Designing a minibinder against the bacterial transcriptional regulator MraZ

Target sequence, MraZ: MFIGTYYHSLDEKHRVAIPKSFRTELTPGSVITYGLDGCLFLFPSDSWNRLVEKLQTLPLTSKPARDFLRLLTYHASLVDADQLGRTLLPANLLELAHLTKEIVFAGALSRVEIWDKTRYHTYVESLSSQAGELEEALSELGI

Starting binder sequence: DEVERAYQKMMAAFWRLFEKFLEVPDDPKSQRKAAKKMVKKMDRYYRRFERKANGGDDDDDDDEEAFEDFDDDDDQ

Folding the sequences together gives this model.
Amino acid sequence: MFIGTYYHSLDEKHRVAIPKSFRTELTPGSVITYGLDGCLFLFPSDSWNRLVEKLQTLPLTSKPARDFLRLLTYHASLVDADQLGRTLLPANLLELAHLTKEIVFAGALSRVEIWDKTRYHTYVESLSSQAGELEEALSELGI
Amino acid sequence: DEVERAYQKMMAAFWRLFEKFLEVPDDPKSQRKAAKKMVKKMDRYYRRFERKANGGDDDDDDDEEAFEDFDDDDDQ
Repeated sequence: MFIGTYYHSLDEKHRVAIPKSFRTELTPGSVITYGLDGCLFLFPSDSWNRLVEKLQTLPLTSKPARDFLRLLTYHASLVDADQLGRTLLPANLLELAHLTKEIVFAGALSRVEIWDKTRYHTYVESLSSQAGELEEALSELGI
Repeated sequence: DEVERAYQKMMAAFWRLFEKFLEVPDDPKSQRKAAKKMVKKMDRYYRRFERKANGGDDDDDDDEEAFEDFDDDDDQ
């Protein structure tokens, strides 16, 4: 189970330290790929394997299902942490998630999300604004 | 840029459909039913993307694909 938010930086070789609290569940065979909302998803090995098993049950006659499977696997990379707990982020994933120097690791229970720090804060602020917009709309109706 | 945004919107929809599929019970009947529904919706999103990528208009994205879709009840 992954919870909490951790701030780290990419080095010049595009390596980043995995938070210590996440390392015990990120065993060999953990996978990183492109995710939702402009972030990367990092899965433990067992979660990734379960995801792939479910994905393979989709009808192969569906072109979008085949393309979705290919897109997930084409962008997927094995996480290979060094002795200091650092992993290399592949260049294509850096580009897809618009990652710069400052990185956020966010626990999402069954997975870890990896965000550009600026985009993470913009996303989080947009969630608060959506809640505020609903509250304002209800208030203007006299409720 | 517009085509790239449409592609990413389609991919986000695919992820969300798949996350719902991961929550489906493991019995074979539920899995087959959910897999068929997921593929139907993926086909809809893919056609929407193709239309935009080929220079079509965006006026067909008002299709009401709200996510209460596993209550189809049509078992043929």

All structures and binding outcomes described here are computed, not measured.

1. F21H/Y46I comes out behind the starting sequence in the prediction, so the start remains the parent, the best design so far and the one each new design is made from. In the parent, F21 on binder helix 1 rests against target K54 and L58, while Y46 on helix 2 hydrogen-bonds to target K63 and lies along K63 and P64. The new design cannot be placed reliably on the target. Histidine is more polar than phenylalanine, and isoleucine lacks tyrosine's ring and hydroxyl, so either substitution could be responsible.

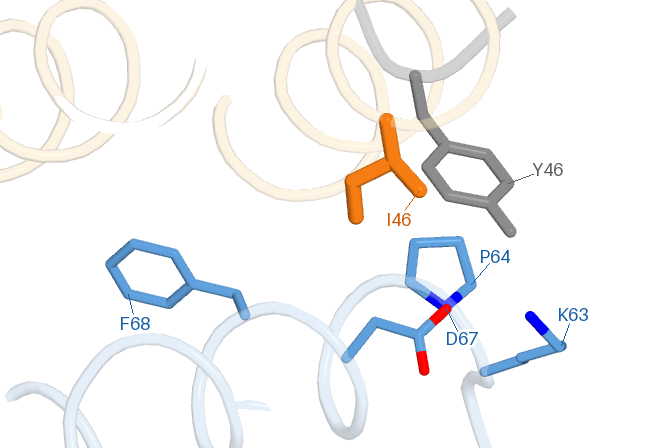
Binder substitution Y46I beside target K63, P64, D67 and F68, with the old side chain in gray, the new one in orange and target residues in blue. These views use one predicted model apiece and draw its polar contacts as dashes; only those that persist from model to model count as bonds in the text.

2. D1N leaves predicted binding about the same and is not kept. The position lies in a loop at the binder's N-terminus, where neither aspartate nor asparagine makes a lasting contact with the target. That is probably why removing the charge matters so little.

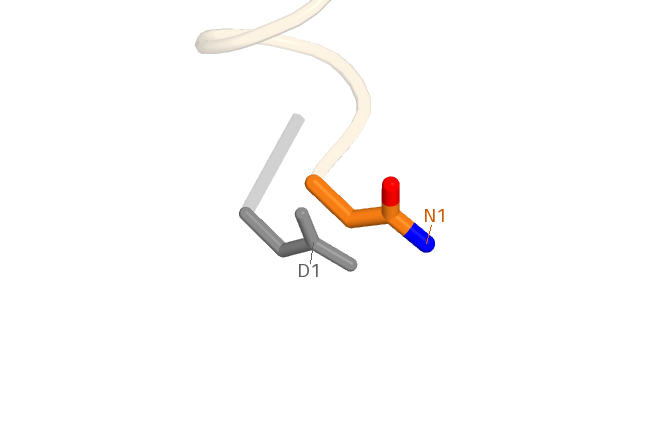
Binder substitution D1N, with no target residue near enough to be drawn.

3. With F21L, the modelled interaction gets weaker, and the parent stays. The phenylalanine ring covers target K54 and L58, whereas the leucine design has no dependable binding geometry. Since leucine is also hydrophobic, the position seems to need something more, perhaps the reach and broad face of a nonpolar ring.

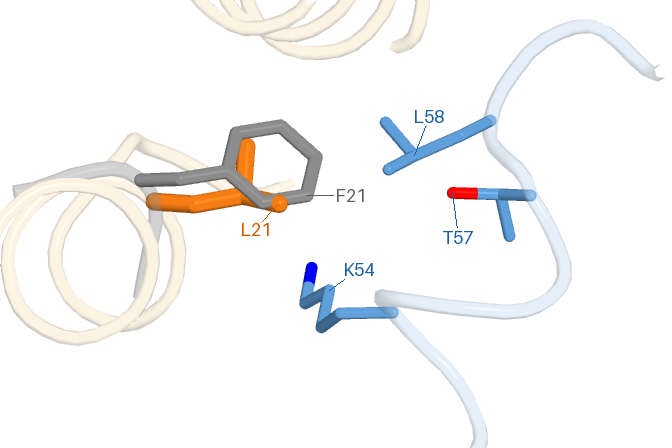
Binder substitution F21L with target K54, T57 and L58.

4. W15I is predicted to diminish binding and is dropped. W15, on binder helix 1, fills a largely hydrophobic pocket that includes target L36, F41, F43, L51, F68 and L72, and it hydrogen-bonds to the backbone of target Y34. With isoleucine, the binder's placement becomes uncertain. The smaller side chain has no hydrogen-bond donor and probably leaves much of the pocket empty.

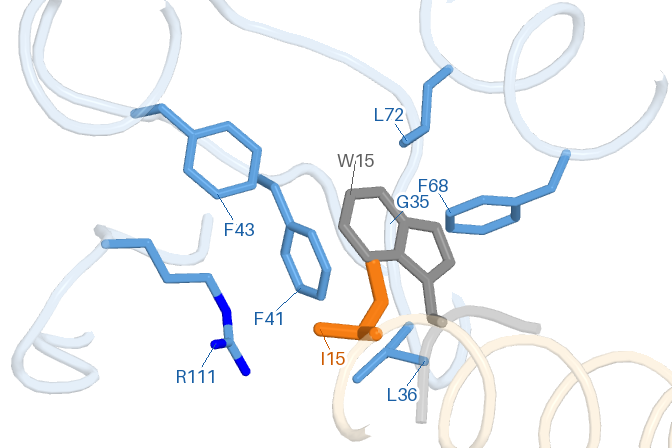
Binder substitution W15I among target residues including L36, F41, F43, F68 and L72.

5. F18L is predicted to boost binding, and this design becomes the parent. On binder helix 1, phenylalanine meets the target's helical residues L51, K54, L55 and F68. Leucine keeps L51, L55 and F68 but gives up K54, and binder V39 gains a contact with target L58. A plausible reading is that the smaller side chain still suits this nonpolar patch while letting the binder settle more comfortably around it.

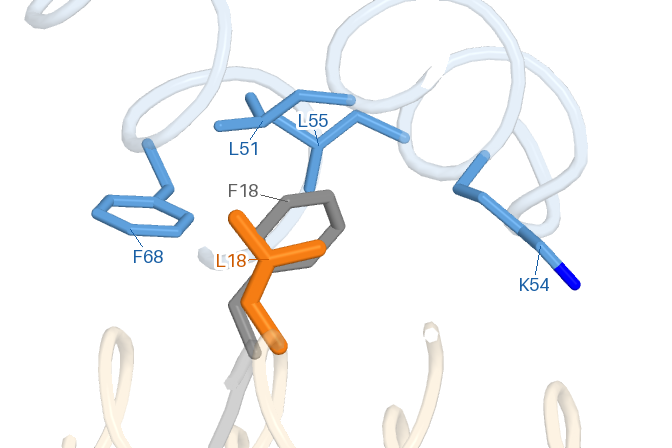
Binder substitution F18L with target L51, K54, L55 and F68.

6. E19I falls far behind the parent in the prediction, so glutamate stays. E19, on binder helix 1, forms a salt bridge with target R111, while isoleucine finds no regular partner. Losing the charge pair may contribute, but so may leaving a hydrophobic, beta-branched side chain with nothing on the target to cover it. This design does not separate the two effects.

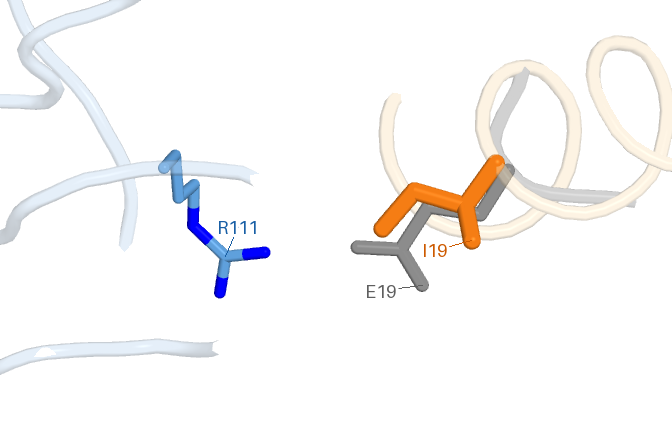
Binder substitution E19I next to target R111.

7. With Y7F, the modelled interaction gets stronger, and the substitution joins F18L in the parent. Tyrosine at this position on binder helix 1 only grazes target L71, and phenylalanine lightly brushes both L71 and Y34. Removing the hydroxyl may suit these mostly nonpolar neighbours, though such faint contacts do not fully explain the gain.

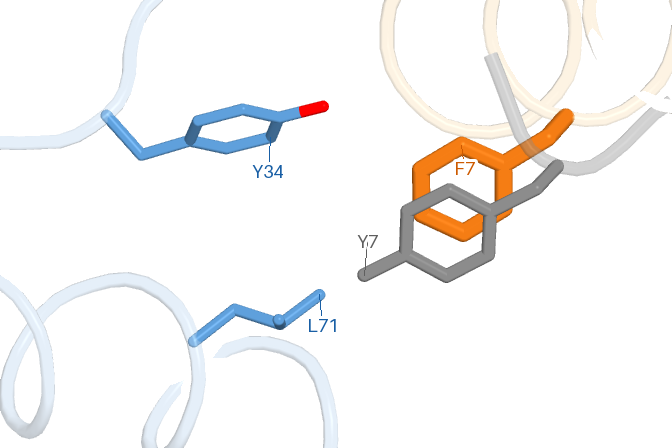
Binder substitution Y7F near target Y34 and L71.

8. W15V is predicted to diminish binding sharply and is discarded. In the current parent, the tryptophan sits among target L36, F41, F43, F68 and L72. With valine, no trustworthy arrangement of the complex emerges. Isoleucine and valine thus point the same way: a small, branched hydrophobic side chain apparently cannot stand in for the large indole ring.

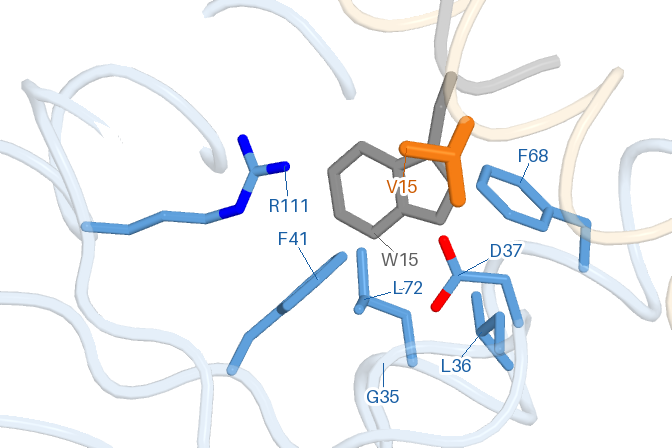
Binder substitution W15V among target residues including L36, F41, F68 and L72.

9. M11L/F14Y comes out ahead in the prediction, and both helix 1 substitutions are carried forward. Leucine at binder position 11 touches target Y34, F68 and L71, just as methionine does. At position 14, tyrosine keeps the contact with target F68 and lets go of P64. Leucine's lower flexibility may help, as may the more polar edge of tyrosine, but neither substitution can be credited alone. The salt bridge between binder E19 and target R111 also disappears, which suggests that its loss is not the whole explanation for design 6.

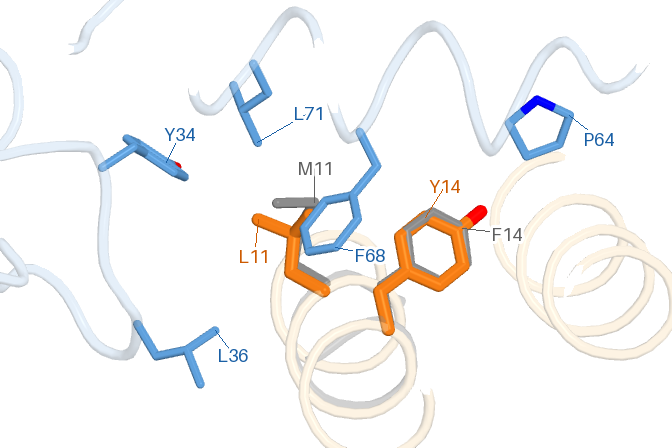
Binder substitutions M11L/F14Y with target Y34, L36, P64, F68 and L71.

10. M42F makes the modelled interaction much weaker, and the parent is unchanged. Methionine on binder helix 2 fits against target P64, A65 and F68, and phenylalanine reaches these as well as L58. Elsewhere, binder L18 regains a contact with target F68 that the parent lacks, but binder V39 loses target L58 and binder Q8 loses its hydrogen bond to the backbone of target D37. The rigid ring may shift the binder where flexible methionine adapts. Touching more of the target at one position need not improve the whole fit.

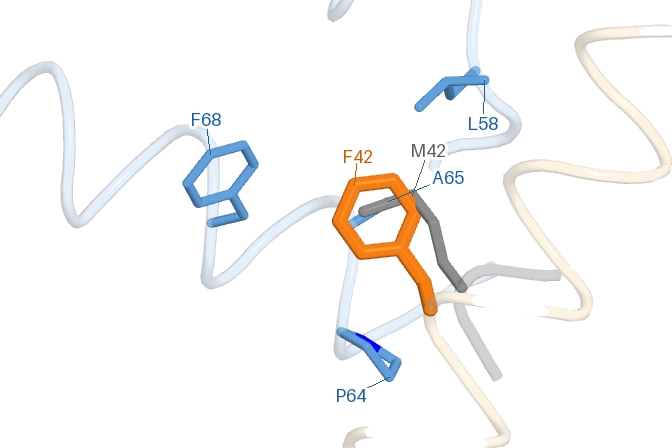
Binder substitution M42F with target L58, P64, A65 and F68.

11. L11V/L22K lands far behind in the prediction and is set aside. On helix 1 of the parent, L11 contacts target Y34, F68 and L71, and L22 lies along target R50 and K54. The new design has no well-defined position on the target. Valine may be too short for the nonpolar patch, and lysine brings a positive charge toward positive neighbours, but their shares of the loss are unknown.

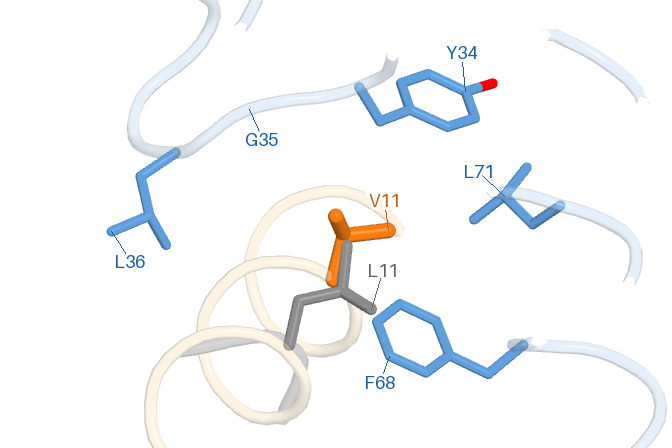
Binder substitution L11V with target Y34, G35, L36, F68 and L71.

12. A35W is predicted to diminish binding greatly, so alanine is retained. A35, on binder helix 2, just skims the target loop at L58 and P59. With tryptophan there, the complex can no longer be modelled with confidence. A light contact does not always mean spare room, and the large ring probably crowds the loop.

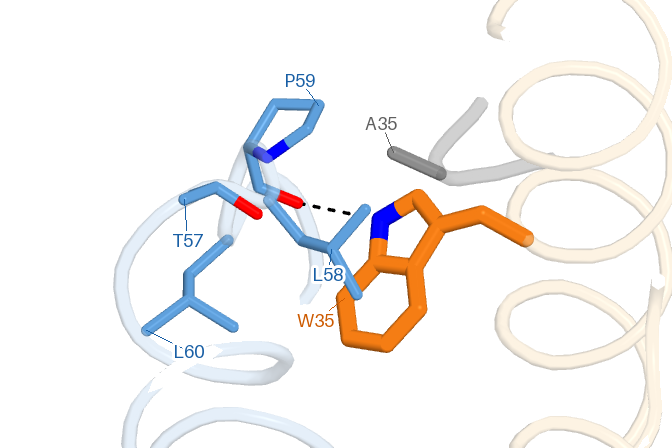
Binder substitution A35W beside target T57, L58, P59 and L60.

13. D69L comes out roughly level with the parent in the prediction and is not adopted. The residue belongs to the binder's acidic C-terminal loop, and neither side chain engages the target consistently. As with D1N, removing a charge outside the interface appears to make little difference.

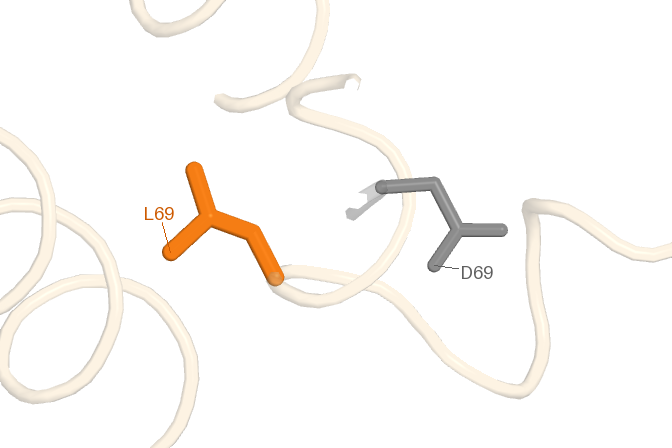
Binder substitution D69L, with the old binder overlaid on the new pose and no target residue close enough to be drawn.

14. With L22A, the modelled interaction gets weaker, and leucine stays. Its side chain leans on target R50 and K54, whereas alanine offers only a backbone hydrogen bond to R50. Binder E19 and D26 gain salt bridges to target R111 and K54, respectively, and binder L18 picks up target F68. Meanwhile, binder F7 loses target Y34 and binder W15 loses target L51. The lost nonpolar packing seems to outweigh the new charge pairs. Arginine and lysine have long hydrocarbon stems, which may be why leucine suits them as a neighbour.

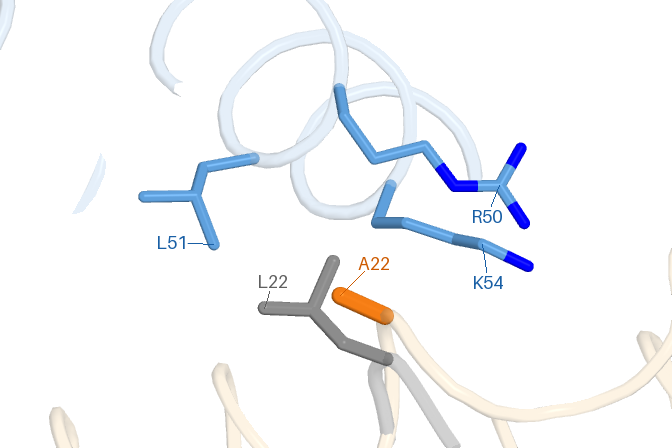
Binder substitution L22A with target R50, L51 and K54.

15. L22E/M42I trails the parent by a wide margin in the prediction and is rejected. The parent's L22 contacts target R50 and K54, and its M42 contacts target P64, A65 and F68. The new complex is too uncertain for its contacts to be read. Glutamate complements the nearby charges but gives up leucine's nonpolar surface, and isoleucine is shorter and stiffer than methionine. Either substitution, or both, could account for the drop.

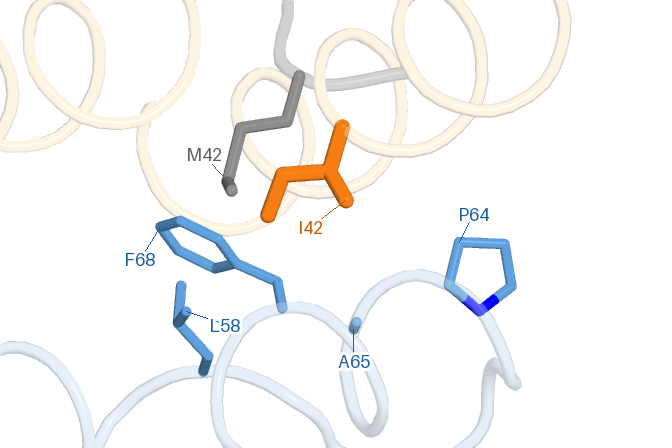
Binder substitution M42I with target L58, P64, A65 and F68.

16. Q31E/V39I, both on binder helix 2, makes the modelled interaction much weaker, and neither substitution is kept. At position 31, a hydrogen bond to target K54 becomes a salt bridge. At position 39, isoleucine meets target L58, P59 and S62, as valine does. Binder D26 also pairs with target K54 and binder L18 reaches target F68, while binder Q8 loses its hydrogen bond to the backbone of target D37. That bond is also lost in design 10 and may matter, but the contacts do not clearly explain so large a decline.

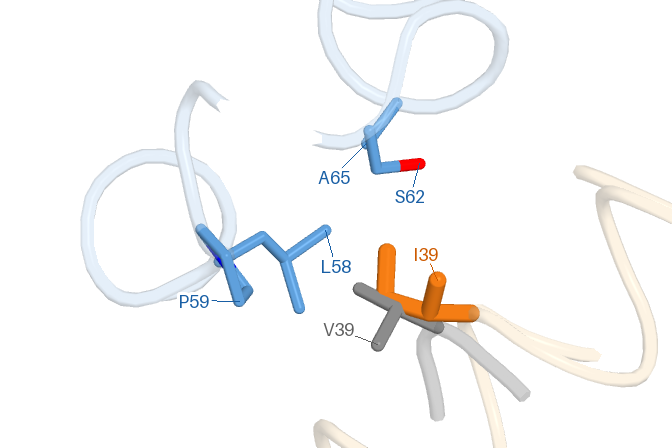
Binder substitution V39I with target L58, P59, S62 and A65.

17. L18H is predicted to diminish binding severely, and the parent stands. Leucine nestles against target L51 and L55, while the histidine design finds no convincing way to sit on the target. Burying a polar ring among leucines is likely to be costly. Together with design 5, this suggests that the position prefers a medium-sized nonpolar side chain.

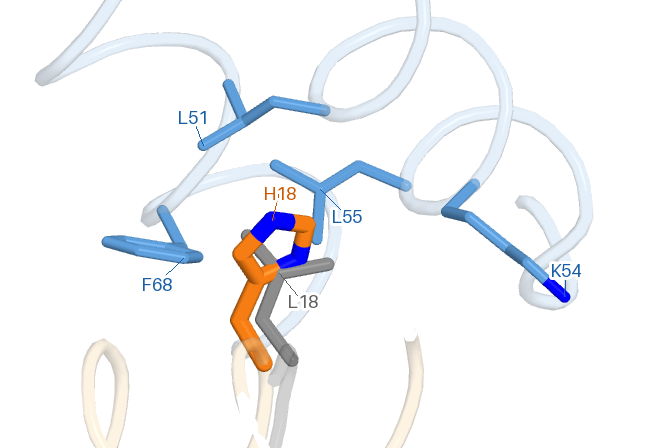
Binder substitution L18H with target L51, K54, L55 and F68.

The best design overall is design 9, which carries Y7F/M11L/F14Y/F18L. It comes out far ahead of the starting sequence in the prediction, and its interface is modelled with confidence.

Final binder sequence: DEVERAFQKMLAAYWRLLEKFLEVPDDPKSQRKAAKKMVKKMDRYYRRFERKANGGDDDDDDDEEAFEDFDDDDDQ

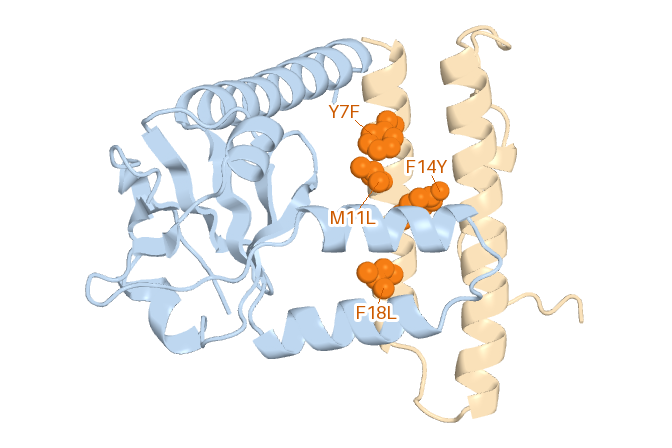
The whole final complex, with the target in pale blue, the binder in pale orange and the side chains that differ from the start as orange spheres.

Against MraZ, the predictions favor a mostly hydrophobic face built from two helices. On binder helix 1, W15 supplies a large aromatic ring for the pocket formed by target L36, F41, F43, L51, F68 and L72. Of the side chains tried, leucine does best at position 18, against target L51 and L55, phenylalanine at 21, over target K54 and L58, and leucine at 22, along target R50 and K54. Phenylalanine is preferred to tyrosine at position 7, beside target Y34. Binder L11 and Y14, both touching target F68, are supported only as a pair.

On binder helix 2, the predictions favor a small residue at position 35 and flexible methionine at 42, against target P64, A65 and F68. Binder M38, V39 and Y46 complete the packing along target L58 to P64, and binder Q8 and Q31 add hydrogen bonds, although none of these is tested alone. Glutamate is favored over isoleucine at position 19, even though the final model lacks its salt bridge.

The predictions argue against shrinking binder W15, F21 or L22, placing polar histidine at 18, or introducing bulky rings at 35 or 42. Designs that gain salt bridges to target K54 still come out behind, and the substitutions tried in the binder's terminal loops change little. What the models appear to reward is nonpolar side chains sized to fit each patch of the target.